The surface that this antibody Fv covers on IscX, an Fe-S assembly protein from a Rhodospirillaceae bacterium, has three parts: a loop with an exposed leucine, an alanine-rich helical face, and an acidic stretch running into the C-terminal tail. All structures and outcomes described here are predictions from a structural model, plausible but not verified by experiment.

Target sequence: MDWEDYDAIGVALAETFPNANHLTISEGDLVRLVLSLPGFTGGTEPDRRALAAVSYAWIAAVEGPDDSSPYESKA

Starting Fv: VH: QVQLQQSGPELVKPGVSVKISCKASGYTFTRYVMYWVKQRPGQGLEWIGWIFPLSGDTKYNEKFKGKATLTADTSSSTASMQLSSLTSEDSAVYFCARSRLNLMYYWGQGTSVTVSS VL: DIVLTQSPASLAVSLGQRATISCRASESVDDFGDSSLNWYQQKPGQPPKLLIYRASNLASGIPARFSGSGSRTDFTLTINPVEADDVATYYCQQNKDYPLTFGSGTKLEIK

Co-folded model of the target and the binder:
């Protein structure tokens, strides 16, 4: 698993660090958490786009599958 | 369905405190950030802060530090905001809103607070 | 603080015509090639309703006659064609940096 596997990383972060604050974590601390994940093989200096994708994937993994829209009421 | 039911309107005197509740249903309360937003009559919207119920962590707009206190009770799925030392500037409608992917997406109906002499 | 300035403050548009609402940020709200600028609609007595997120993405369940464009500091909400149901106040909102901030609002009316 490397930095391109951002969905898998997001799930792994949510499972491994359920009490970590995914909303206020620093970029440096996010990198450190990802580098600590079992099976992670990516480099120590991801680009900013990769970090953003991981951050969004982590948020999505914490929130789970609740995708219903308050605005979708009619076909 | 996601629902946020806010407590009823408040008419209070200056100098007291008020606590507004936001009871959540239809989702796992601890998984989502709760935002709080102020709207004064005929004026725009101001972000007060957010709380993450799982951790209890909060973030405040500096303008509202000392005025607003955000709490969450996971056993009742209720987020609350206490407003202290009320003045006429605090007369407003207050909203809670649940996050979706970092957006203020699901909103409560609003709670009107009127501070009168 | 990122200040969002909307123009015009109020706007009257005939049914079926195009409405254009501007939002200008005091500094860039772009983040990694994306713009953290959202648009909300609010009708009297109702909470805000998300229309557009990240400048140009239509929120689920919102009619396609709403669209957003722009980047960095200059953003536009377009309603085309305007319908009677669109009478509301429209706010831009940024979540690039704390504190999160809203624009001053644009009231849309039918003339």
């Amino acid at each position: 698993m490397d930095w391109e596997d951002y969905d898998a990383i997001g799930v792994a972060l949510a499972e491994t660090f359920p009490n970590a604050n995914h909303l206020t974590i620093s970029e440096g601390d996010l990198v450190r958490l990802v580098l600590s994940l079992p099976g992670f093989t990516g480099g120590t200096e991801p680009d900013r786009r990769a970090l953003a994708a991981v951050s969004y994937a982590w948020i999505a993994a914490v929130e789970g599958p609740d995708d219903s829209s308050p605005y979708e009421s009619k076909a | 369905q996601v629902q946020l039911q806010q407590s009823g309107p408040e008419l209070v005197k200056p100098g007291v405190s008020v606590k507004i509740s936001c009871k959540a249903s239809g989702y796992t309360f601890t998984r989502y950030v709760m935002y709080w937003v102020k709207q004064r009559p005929g004026q725009g919207l101001e972000w007060i802060g957010w709380i993450f119920p799982l951790s209890g962590d909060t973030k405040y707009n500096e303008k509202f530090k000392g005025k607003a206190t955000l709490t969450a009770d996971t056993s009742s799925s209720t987020a609350s905001m206490q407003l202290s030392s009320l003045t006429s500037e605090d007369s407003a409608v207050y909203f809670c809103a649940r996050s979706r992917l970092n957006l203020m997406y699901y909103w409560g109906q609003g709670t009107s607070v009127t501070v009168s002499s | 603080d990122i200040v969002l300035t909307q123009s015009p403050a109020s706007l009257a548009v005939s049914l079926g015509q195009r409405a254009t609402i501007s939002c200008r940020a005091s500094e860039s709200v772009d983040d990694f090639g994306d713009s953290s600028l959202n648009w909300y609609q609010q009708k009297p007595g109702q909470p805000p309703k998300l229309l557009i997120y990240r400048a140009s993405n239509l929120a689920s369940g919102i009619p396609a006659r709403f669209s957003g464009s722009g980047s960095r500091t200059d953003f536009t909400l377009t309603i085309n064609p305007v319908e009677a149901d669109d009478v509301a106040t429209y706010y831009c909102q940024q979540n690039k940096d704390y504190p999160l901030t809203f624009g001053s609002g644009t009231k849309l009316e039918i003339k």

Binder residues carry the prefix H: for the heavy chain or L: for the light chain, and residues without a prefix belong to the target. Numbering is sequential along each chain rather than by an antibody scheme.

## Variant 1: CDR-H3

H:Ser99Tyr replaces a small residue that hydrogen-bonds to the target's Glu63. With this mutation applied, predicted binding to the target is reduced.

The model cannot place the variant reliably. A tyrosine ring is probably too large to put its hydroxyl where the serine's sits. The starting design is kept.

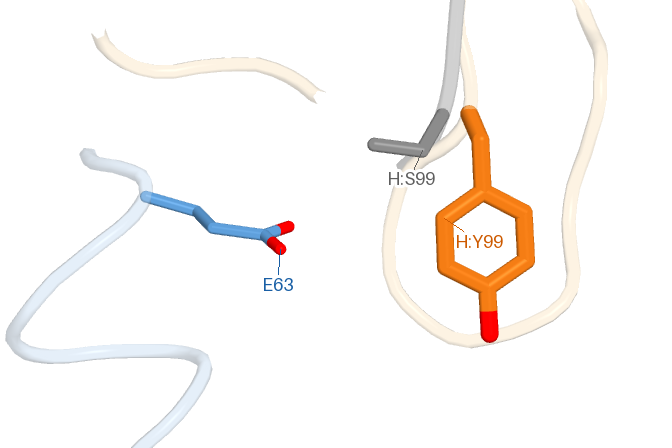
H:Ser99Tyr beside Glu63, with the old side chain in gray, the new one in orange and the target in blue. Throughout, dashed lines are the polar contacts of just the one model drawn; the text counts only contacts that most of the models share.

## Variant 2: CDR-H1 and CDR-H3

In H:Tyr32Asn + H:Leu101Glu + H:Tyr106Phe, three contact residues change. H:Tyr32 lies against Glu63 and hydrogen-bonds to its backbone. H:Leu101 touches Ala60 and bonds to Glu63 through its own backbone. H:Tyr106 rests on Pro70 and bonds to the Ser68 backbone.

The model suggests that these mutations leave affinity lower than before, so they are dropped. No dependable binding geometry emerges. A glutamate near Glu63 may be repelled, but the three effects cannot be separated.

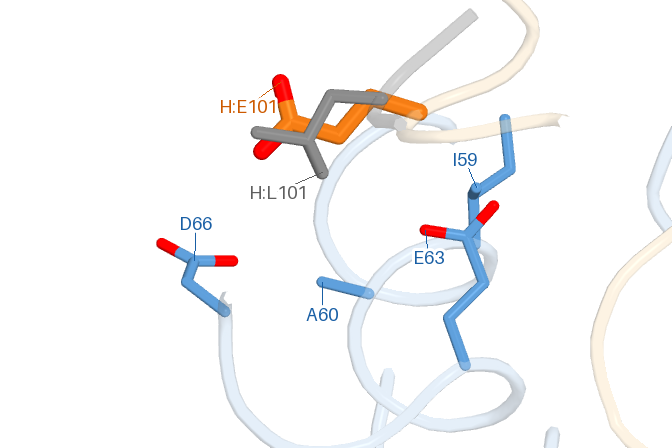
H:Leu101Glu with Ile59, Ala60, Glu63 and Asp66.

## Variant 3: CDR-L1

L:Phe32Leu removes a ring that sits against Arg48 and Ala52. For this binder, the mutation is predicted to be binding-neutral.

Leucine keeps both contacts and adds Arg49, while L:Asp31 gains a salt bridge to Arg48. An aliphatic side chain apparently serves about as well as a ring here. With no clear gain, the mutation is not kept.

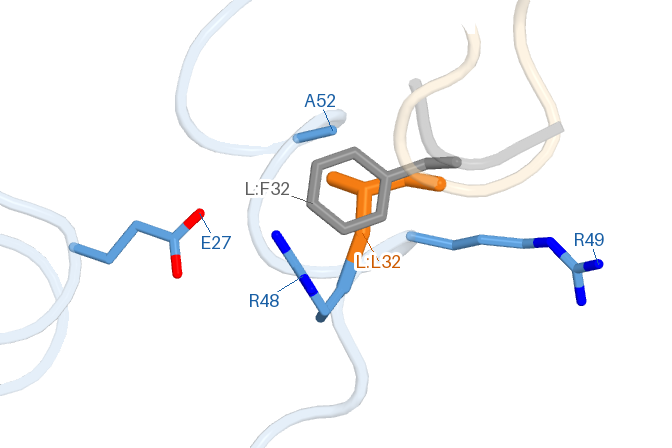
L:Phe32Leu with Arg48, Arg49 and Ala52.

## Variant 4: CDR-H1 and CDR-H3

H:Tyr32Ile + H:Leu101Trp + H:Tyr106His revisits the residues that contact Ala60, Glu63, Ser68 and Pro70. What follows for predicted binding is impairment.

The complex is too uncertain to show new contacts. Tryptophan may crowd the helix, and isoleucine cannot make tyrosine's side-chain hydrogen bond. The starting design stays.

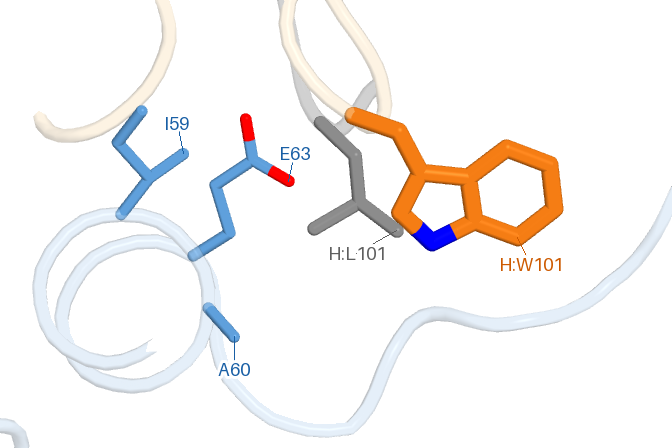
H:Leu101Trp, laid onto the earlier design's pose, with Ile59, Ala60 and Glu63.

## Variant 5: CDR-L2

L:Ala59Tyr enlarges a residue with no steady target contact. Here is how the variant fares: it is predicted to bind worse and is discarded.

The model finds no convincing placement, so contacts cannot explain the loss.

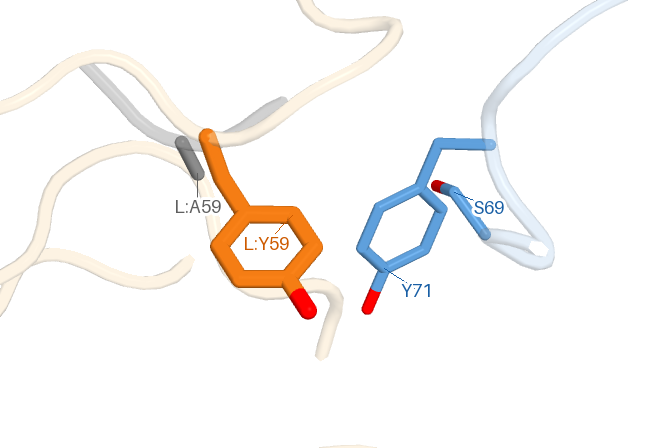
L:Ala59Tyr with Ser69 and Tyr71.

## Variant 6: CDR-L1

L:Asp30Asn removes a negative charge from another residue without a stable target contact. Once it is in the sequence, affinity is expected to be lower.

The binding geometry becomes uncertain, and the cause is unclear. The starting design remains the best design so far.

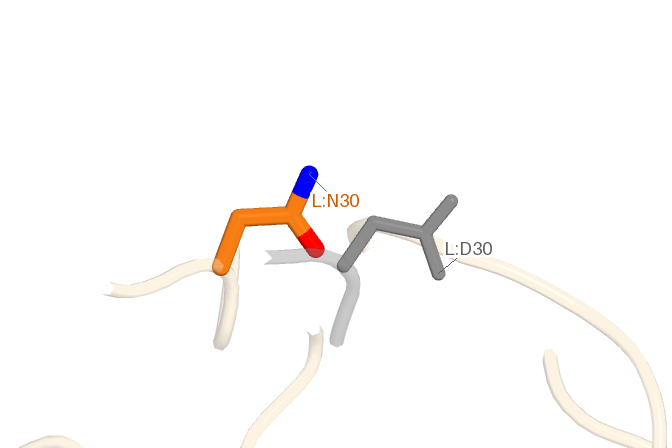
L:Asp30Asn, with no target residue near enough to draw.

## Variant 7: CDR-H1 and CDR-H3

H:Tyr32Leu + H:Tyr105His + H:Tyr106Phe replaces three tyrosines. H:Tyr32 engages Glu63, and H:Tyr106 engages Ser68 and Pro70. H:Tyr105 lies against Pro70 and Tyr71, with a backbone hydrogen bond to the latter. With these mutations applied, modelled binding is reduced, and they are set aside.

No reliable complex results. Neither leucine nor phenylalanine has a hydroxyl, so lost hydrogen bonds are one possible cause.

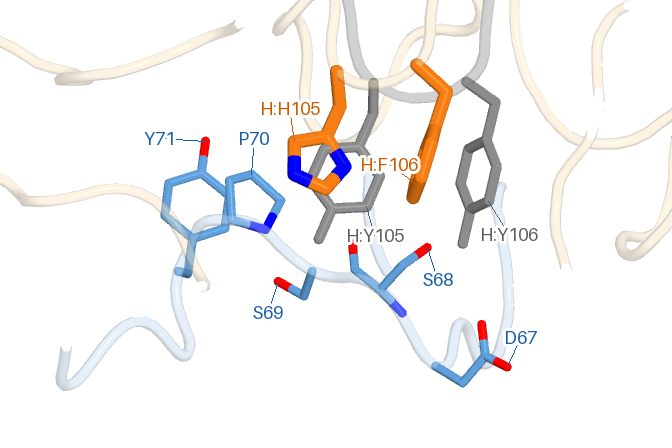
H:Tyr105His + H:Tyr106Phe with the target's tail from Asp67 to Tyr71.

## Variant 8: CDR-H3

H:Tyr105Asp changes only the tyrosine that rests on Pro70 and Tyr71. The model suggests that it leaves affinity about where it was.

Aspartate still touches both residues and adds a hydrogen bond to Ser69. H:Arg100 picks up contacts with Glu63 and Tyr71, but H:Ser99 loses its bond to Glu63. Gains and losses may cancel, and the ring seems dispensable. The mutation is not carried forward.

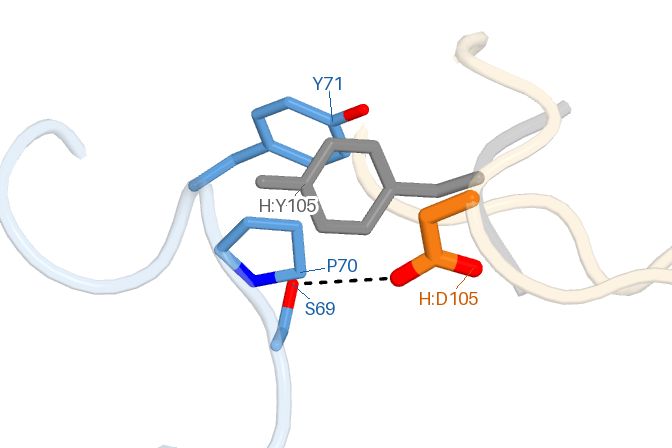
H:Tyr105Asp with Ser69, Pro70 and Tyr71.

## Variant 9: CDR-H3 and CDR-L1

H:Leu101Val + L:Asp30Asn + L:Gly33Leu shortens the residue at Ala60 and Glu63 and changes two that make no steady contact. For this binder, the combination is predicted to help binding, and it becomes the best design so far.

The Fv shifts on the target. H:Val101 keeps the leucine's contacts and adds Ile59, while L:Leu33 covers Ala52, Ala53 and Tyr56. L:Asp31 gains a hydrogen bond to Tyr56, L:Phe32 leaves Ala52, and L:Asn30 remains unengaged. Burying more of the nonpolar helical face is the likely benefit, although no single mutation can be credited.

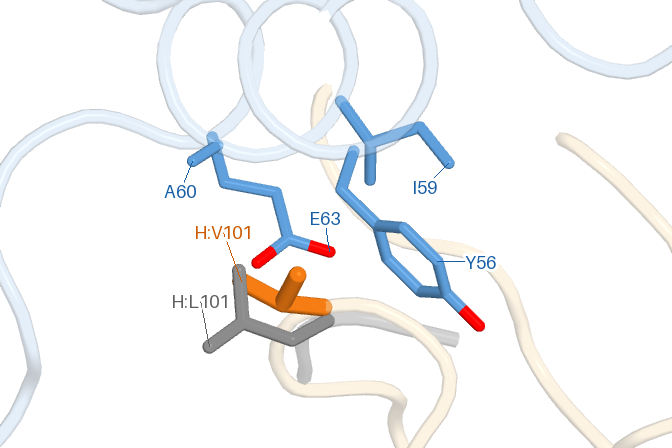
H:Leu101Val with Tyr56, Ile59, Ala60 and Glu63.

## Variant 10: CDR-H1 and CDR-H3

H:Tyr32Ala + H:Arg98Lys + H:Val101Arg alters the tyrosine on Glu63, an arginine now salt-bridged to Asp67, and the valine on Ile59 and Ala60. What follows for computed binding is severe impairment, and none is kept.

The model no longer settles on a binding mode. Positive charge might seem suited to this acidic region, but the new arginine replaces a compact residue on a nonpolar patch. That mismatch, the missing ring and the shorter lysine could all contribute.

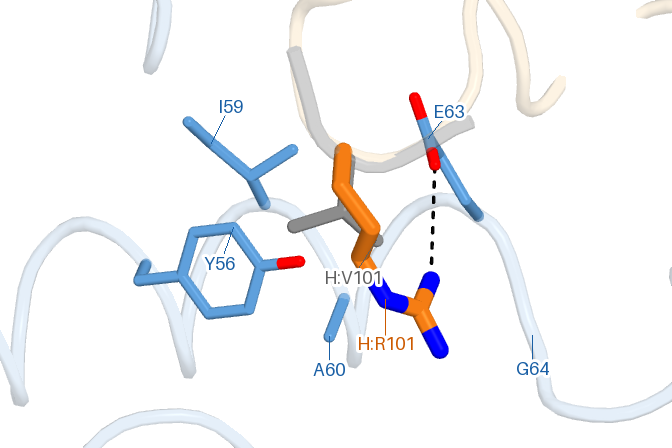
H:Val101Arg with Tyr56, Ile59, Ala60 and Glu63.

## Variant 11: CDR-H2 and CDR-L1

H:Phe52Met + L:Asp31Ser + L:Leu33Phe changes the ring on His22 and Leu23, the aspartate bonded to Tyr56, and the leucine over Ala52, Ala53 and Tyr56. The verdict on this variant: it is predicted to bind worse and is dropped.

H:Met52 touches Asn21 and Leu23, L:Ser31 has no lasting contact, and L:Phe33 reaches only Arg49. L:Phe32 regains Ala52, but this probably does not make up for both mutated light-chain positions letting go of Tyr56.

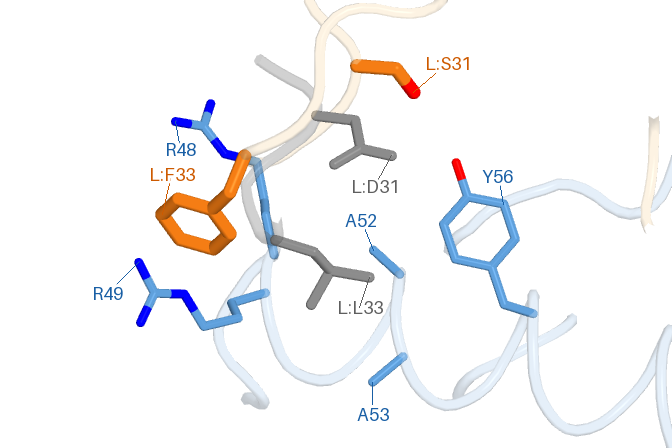
L:Asp31Ser + L:Leu33Phe with Arg49, Ala52, Ala53 and Tyr56.

## Variant 12: CDR-L2

L:Ala59Tyr returns, now in the background of variant 9, where the alanine still makes no steady contact. Once it is in the sequence, affinity is expected to be lower, so alanine stays.

The tyrosine reaches Tyr71, but L:Asp31 loses its hydrogen bond to Tyr56. The added bulk may disturb how the light chain sits, gaining one contact at the cost of another.

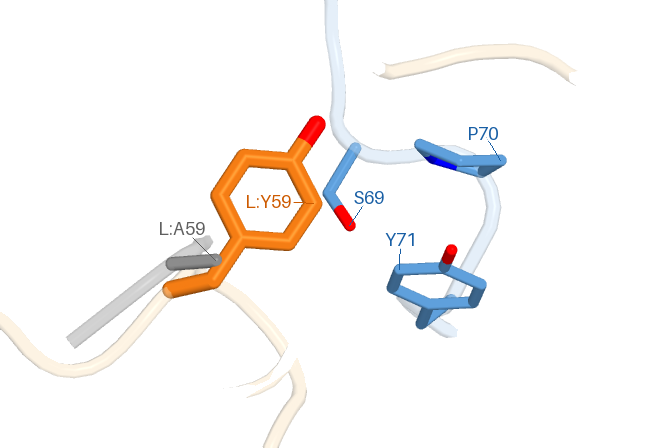
L:Ala59Tyr with Ser69, Pro70 and Tyr71.

## Variant 13: CDR-H2

H:Ser55Phe puts a ring in place of a serine that has no consistent target contact. With this mutation applied, predicted binding is enhanced, giving a new best design so far.

The phenylalanine lies across Asn19, Ala20 and Asn21. Covering this loop with a flat ring apparently outweighs two lost contacts, H:Val33 with Leu23 and H:Trp50 with Thr24. Because it is tested alone, this mutation earns the credit.

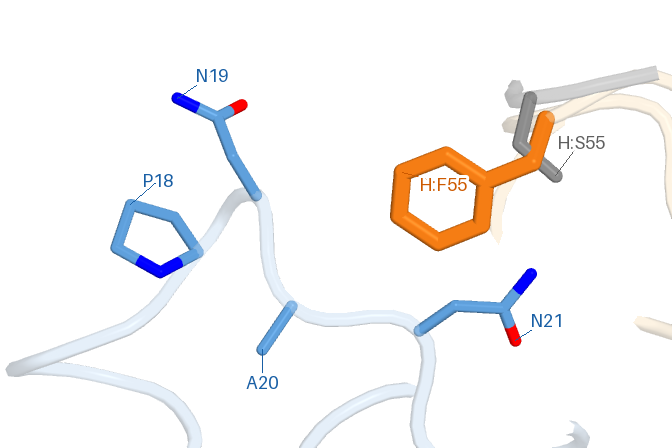
H:Ser55Phe with Pro18, Asn19, Ala20 and Asn21.

## Variant 14: CDR-H2 and CDR-L1

H:Phe52Leu + L:Phe32Leu + L:Ser36Thr changes both chains. H:Phe52 touches His22 and Leu23, L:Phe32 touches Arg48 and bonds through its backbone to Arg49, and L:Ser36 only grazes Tyr56. For this binder, the combination helps modelled binding, and all three mutations are carried forward.

H:Leu52 retains only Leu23, L:Leu32 adds Ala52 to the ring's contacts, and L:Thr36 stays marginal. Elsewhere, H:Arg31 gains Val62 and H:Tyr106 bonds to Ser68, while two other tail contacts disappear. The smaller leucines may let the Fv seat more closely, though each mutation's share is unknown.

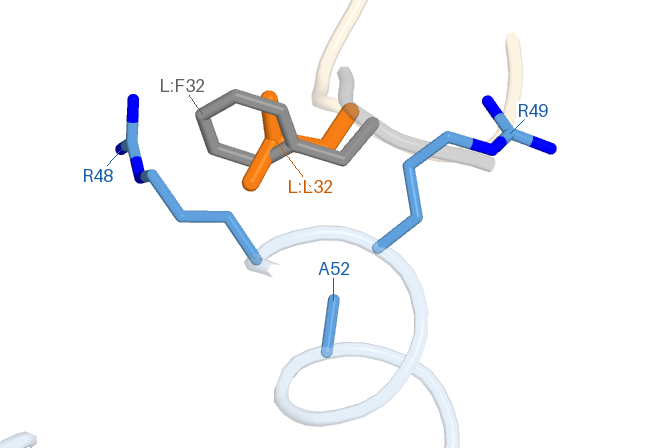
L:Phe32Leu with Arg48, Arg49 and Ala52.

## Variant 15: CDR-H2, CDR-L1 and CDR-L2

H:Leu54Arg + L:Asp31Tyr + L:Ala59Tyr replaces a leucine that brushes His22 and Val62, the aspartate bonded to Tyr56, and the unengaged alanine. What follows is a large predicted loss of binding, and the variant is discarded.

H:Arg54 bonds to the Pro18 backbone, L:Tyr31 touches Ala52, and L:Tyr59 finds no steady partner. Despite some heavy-chain gains, the hydrogen bonds to Tyr56 and Ser68 vanish, and L:Leu33 loses Ala52. L:Tyr31 may be competing with that leucine for space.

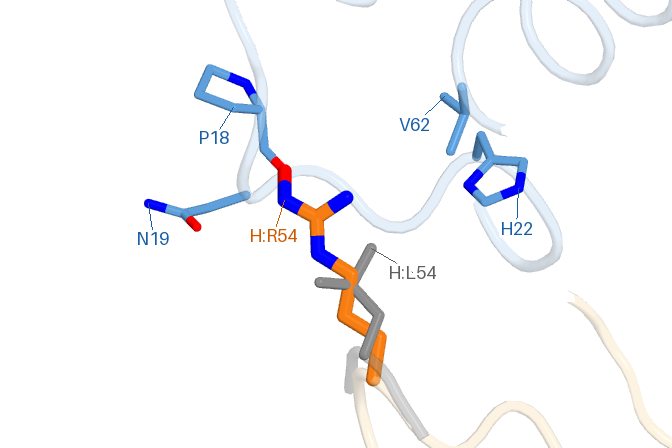
H:Leu54Arg with Pro18, Asn19, His22 and Val62.

## Variant 16: CDR-H2

H:Leu54Arg now comes alone, replacing the leucine at the edge of His22 and Val62. The predicted consequence for binding is impairment, so leucine stays.

Arginine hydrogen-bonds to Asn19 and the Pro18 backbone, so the contacts do not explain the loss. Perhaps these bonds fail to repay the cost of stripping water from a charged group. The steeper fall in variant 15 suggests that its light-chain mutations do further harm.

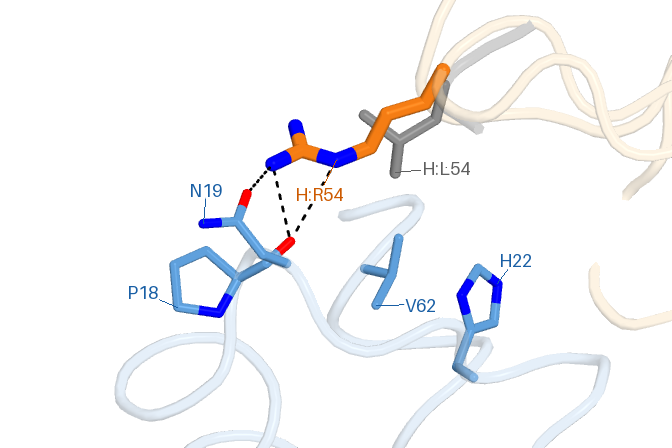
H:Leu54Arg beside Pro18, Asn19, His22 and Val62.

## Variant 17: CDR-H3

H:Arg100His replaces an arginine that forms salt bridges with Glu63 and Asp67, bonds to the Gly64 backbone and lies against Asp66. Here is the result: the variant is predicted to bind far worse and is not kept.

Histidine touches Ser69 and Tyr71 instead, and L:Leu32 loses Ala52. Being shorter and mostly uncharged, histidine probably cannot bridge the acidic cluster.

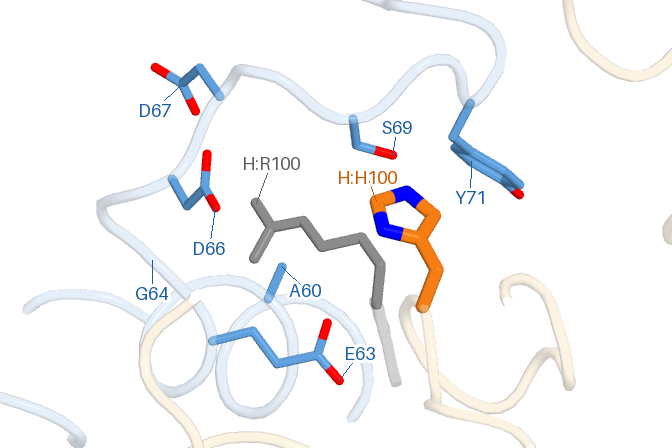
H:Arg100His with Glu63, Gly64, Asp66, Asp67, Ser69 and Tyr71.

## What the predictions favor

The best design overall is variant 14, predicted to bind far better than the start, with moderate confidence in its modelled interface. It carries H:Phe52Leu + H:Ser55Phe + H:Leu101Val + L:Asp30Asn + L:Phe32Leu + L:Gly33Leu + L:Ser36Thr.

Final Fv: VH: QVQLQQSGPELVKPGVSVKISCKASGYTFTRYVMYWVKQRPGQGLEWIGWILPLFGDTKYNEKFKGKATLTADTSSSTASMQLSSLTSEDSAVYFCARSRVNLMYYWGQGTSVTVSS VL: DIVLTQSPASLAVSLGQRATISCRASESVNDLLDSTLNWYQQKPGQPPKLLIYRASNLASGIPARFSGSGSRTDFTLTINPVEADDVATYYCQQNKDYPLTFGSGTKLEIK

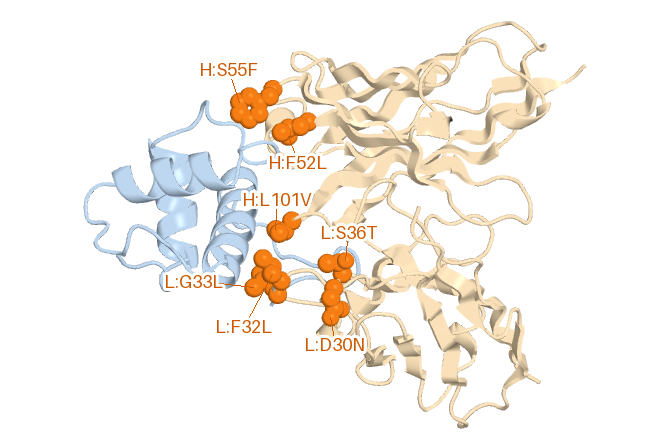
The final complex, with the target in pale blue, the binder in pale orange and the mutated side chains as orange spheres.

At the acidic stretch, the predictions favor long, positive side chains and hydrogen-bond donors. H:Arg100 has the clearest support, and H:Arg98 adds a salt bridge to Asp66. A small H:Ser99 suits Glu63. H:Tyr32 and H:Tyr106 also seem worth keeping, although they are changed only in combinations, while H:Tyr105 tolerates aspartate in the starting design.

On the helical face, they favor modest aliphatic side chains, as in H:Val101, L:Leu32 and L:Leu33, with L:Asp31 hydrogen-bonding to Tyr56. At the loop from Asn19 to Leu23, they favor the ring of H:Phe55, with H:Trp50 and H:Leu52 covering Leu23.

The substitutions to avoid are histidine at H:100, arginine at H:54, and tyrosine at H:99 or L:59. Charged or very bulky residues at H:101 and replacements of L:Asp31 are also suspect, on the evidence of combinations only. Overall, the predictions favor covering more of the helix and loop while preserving the polar network around Glu63.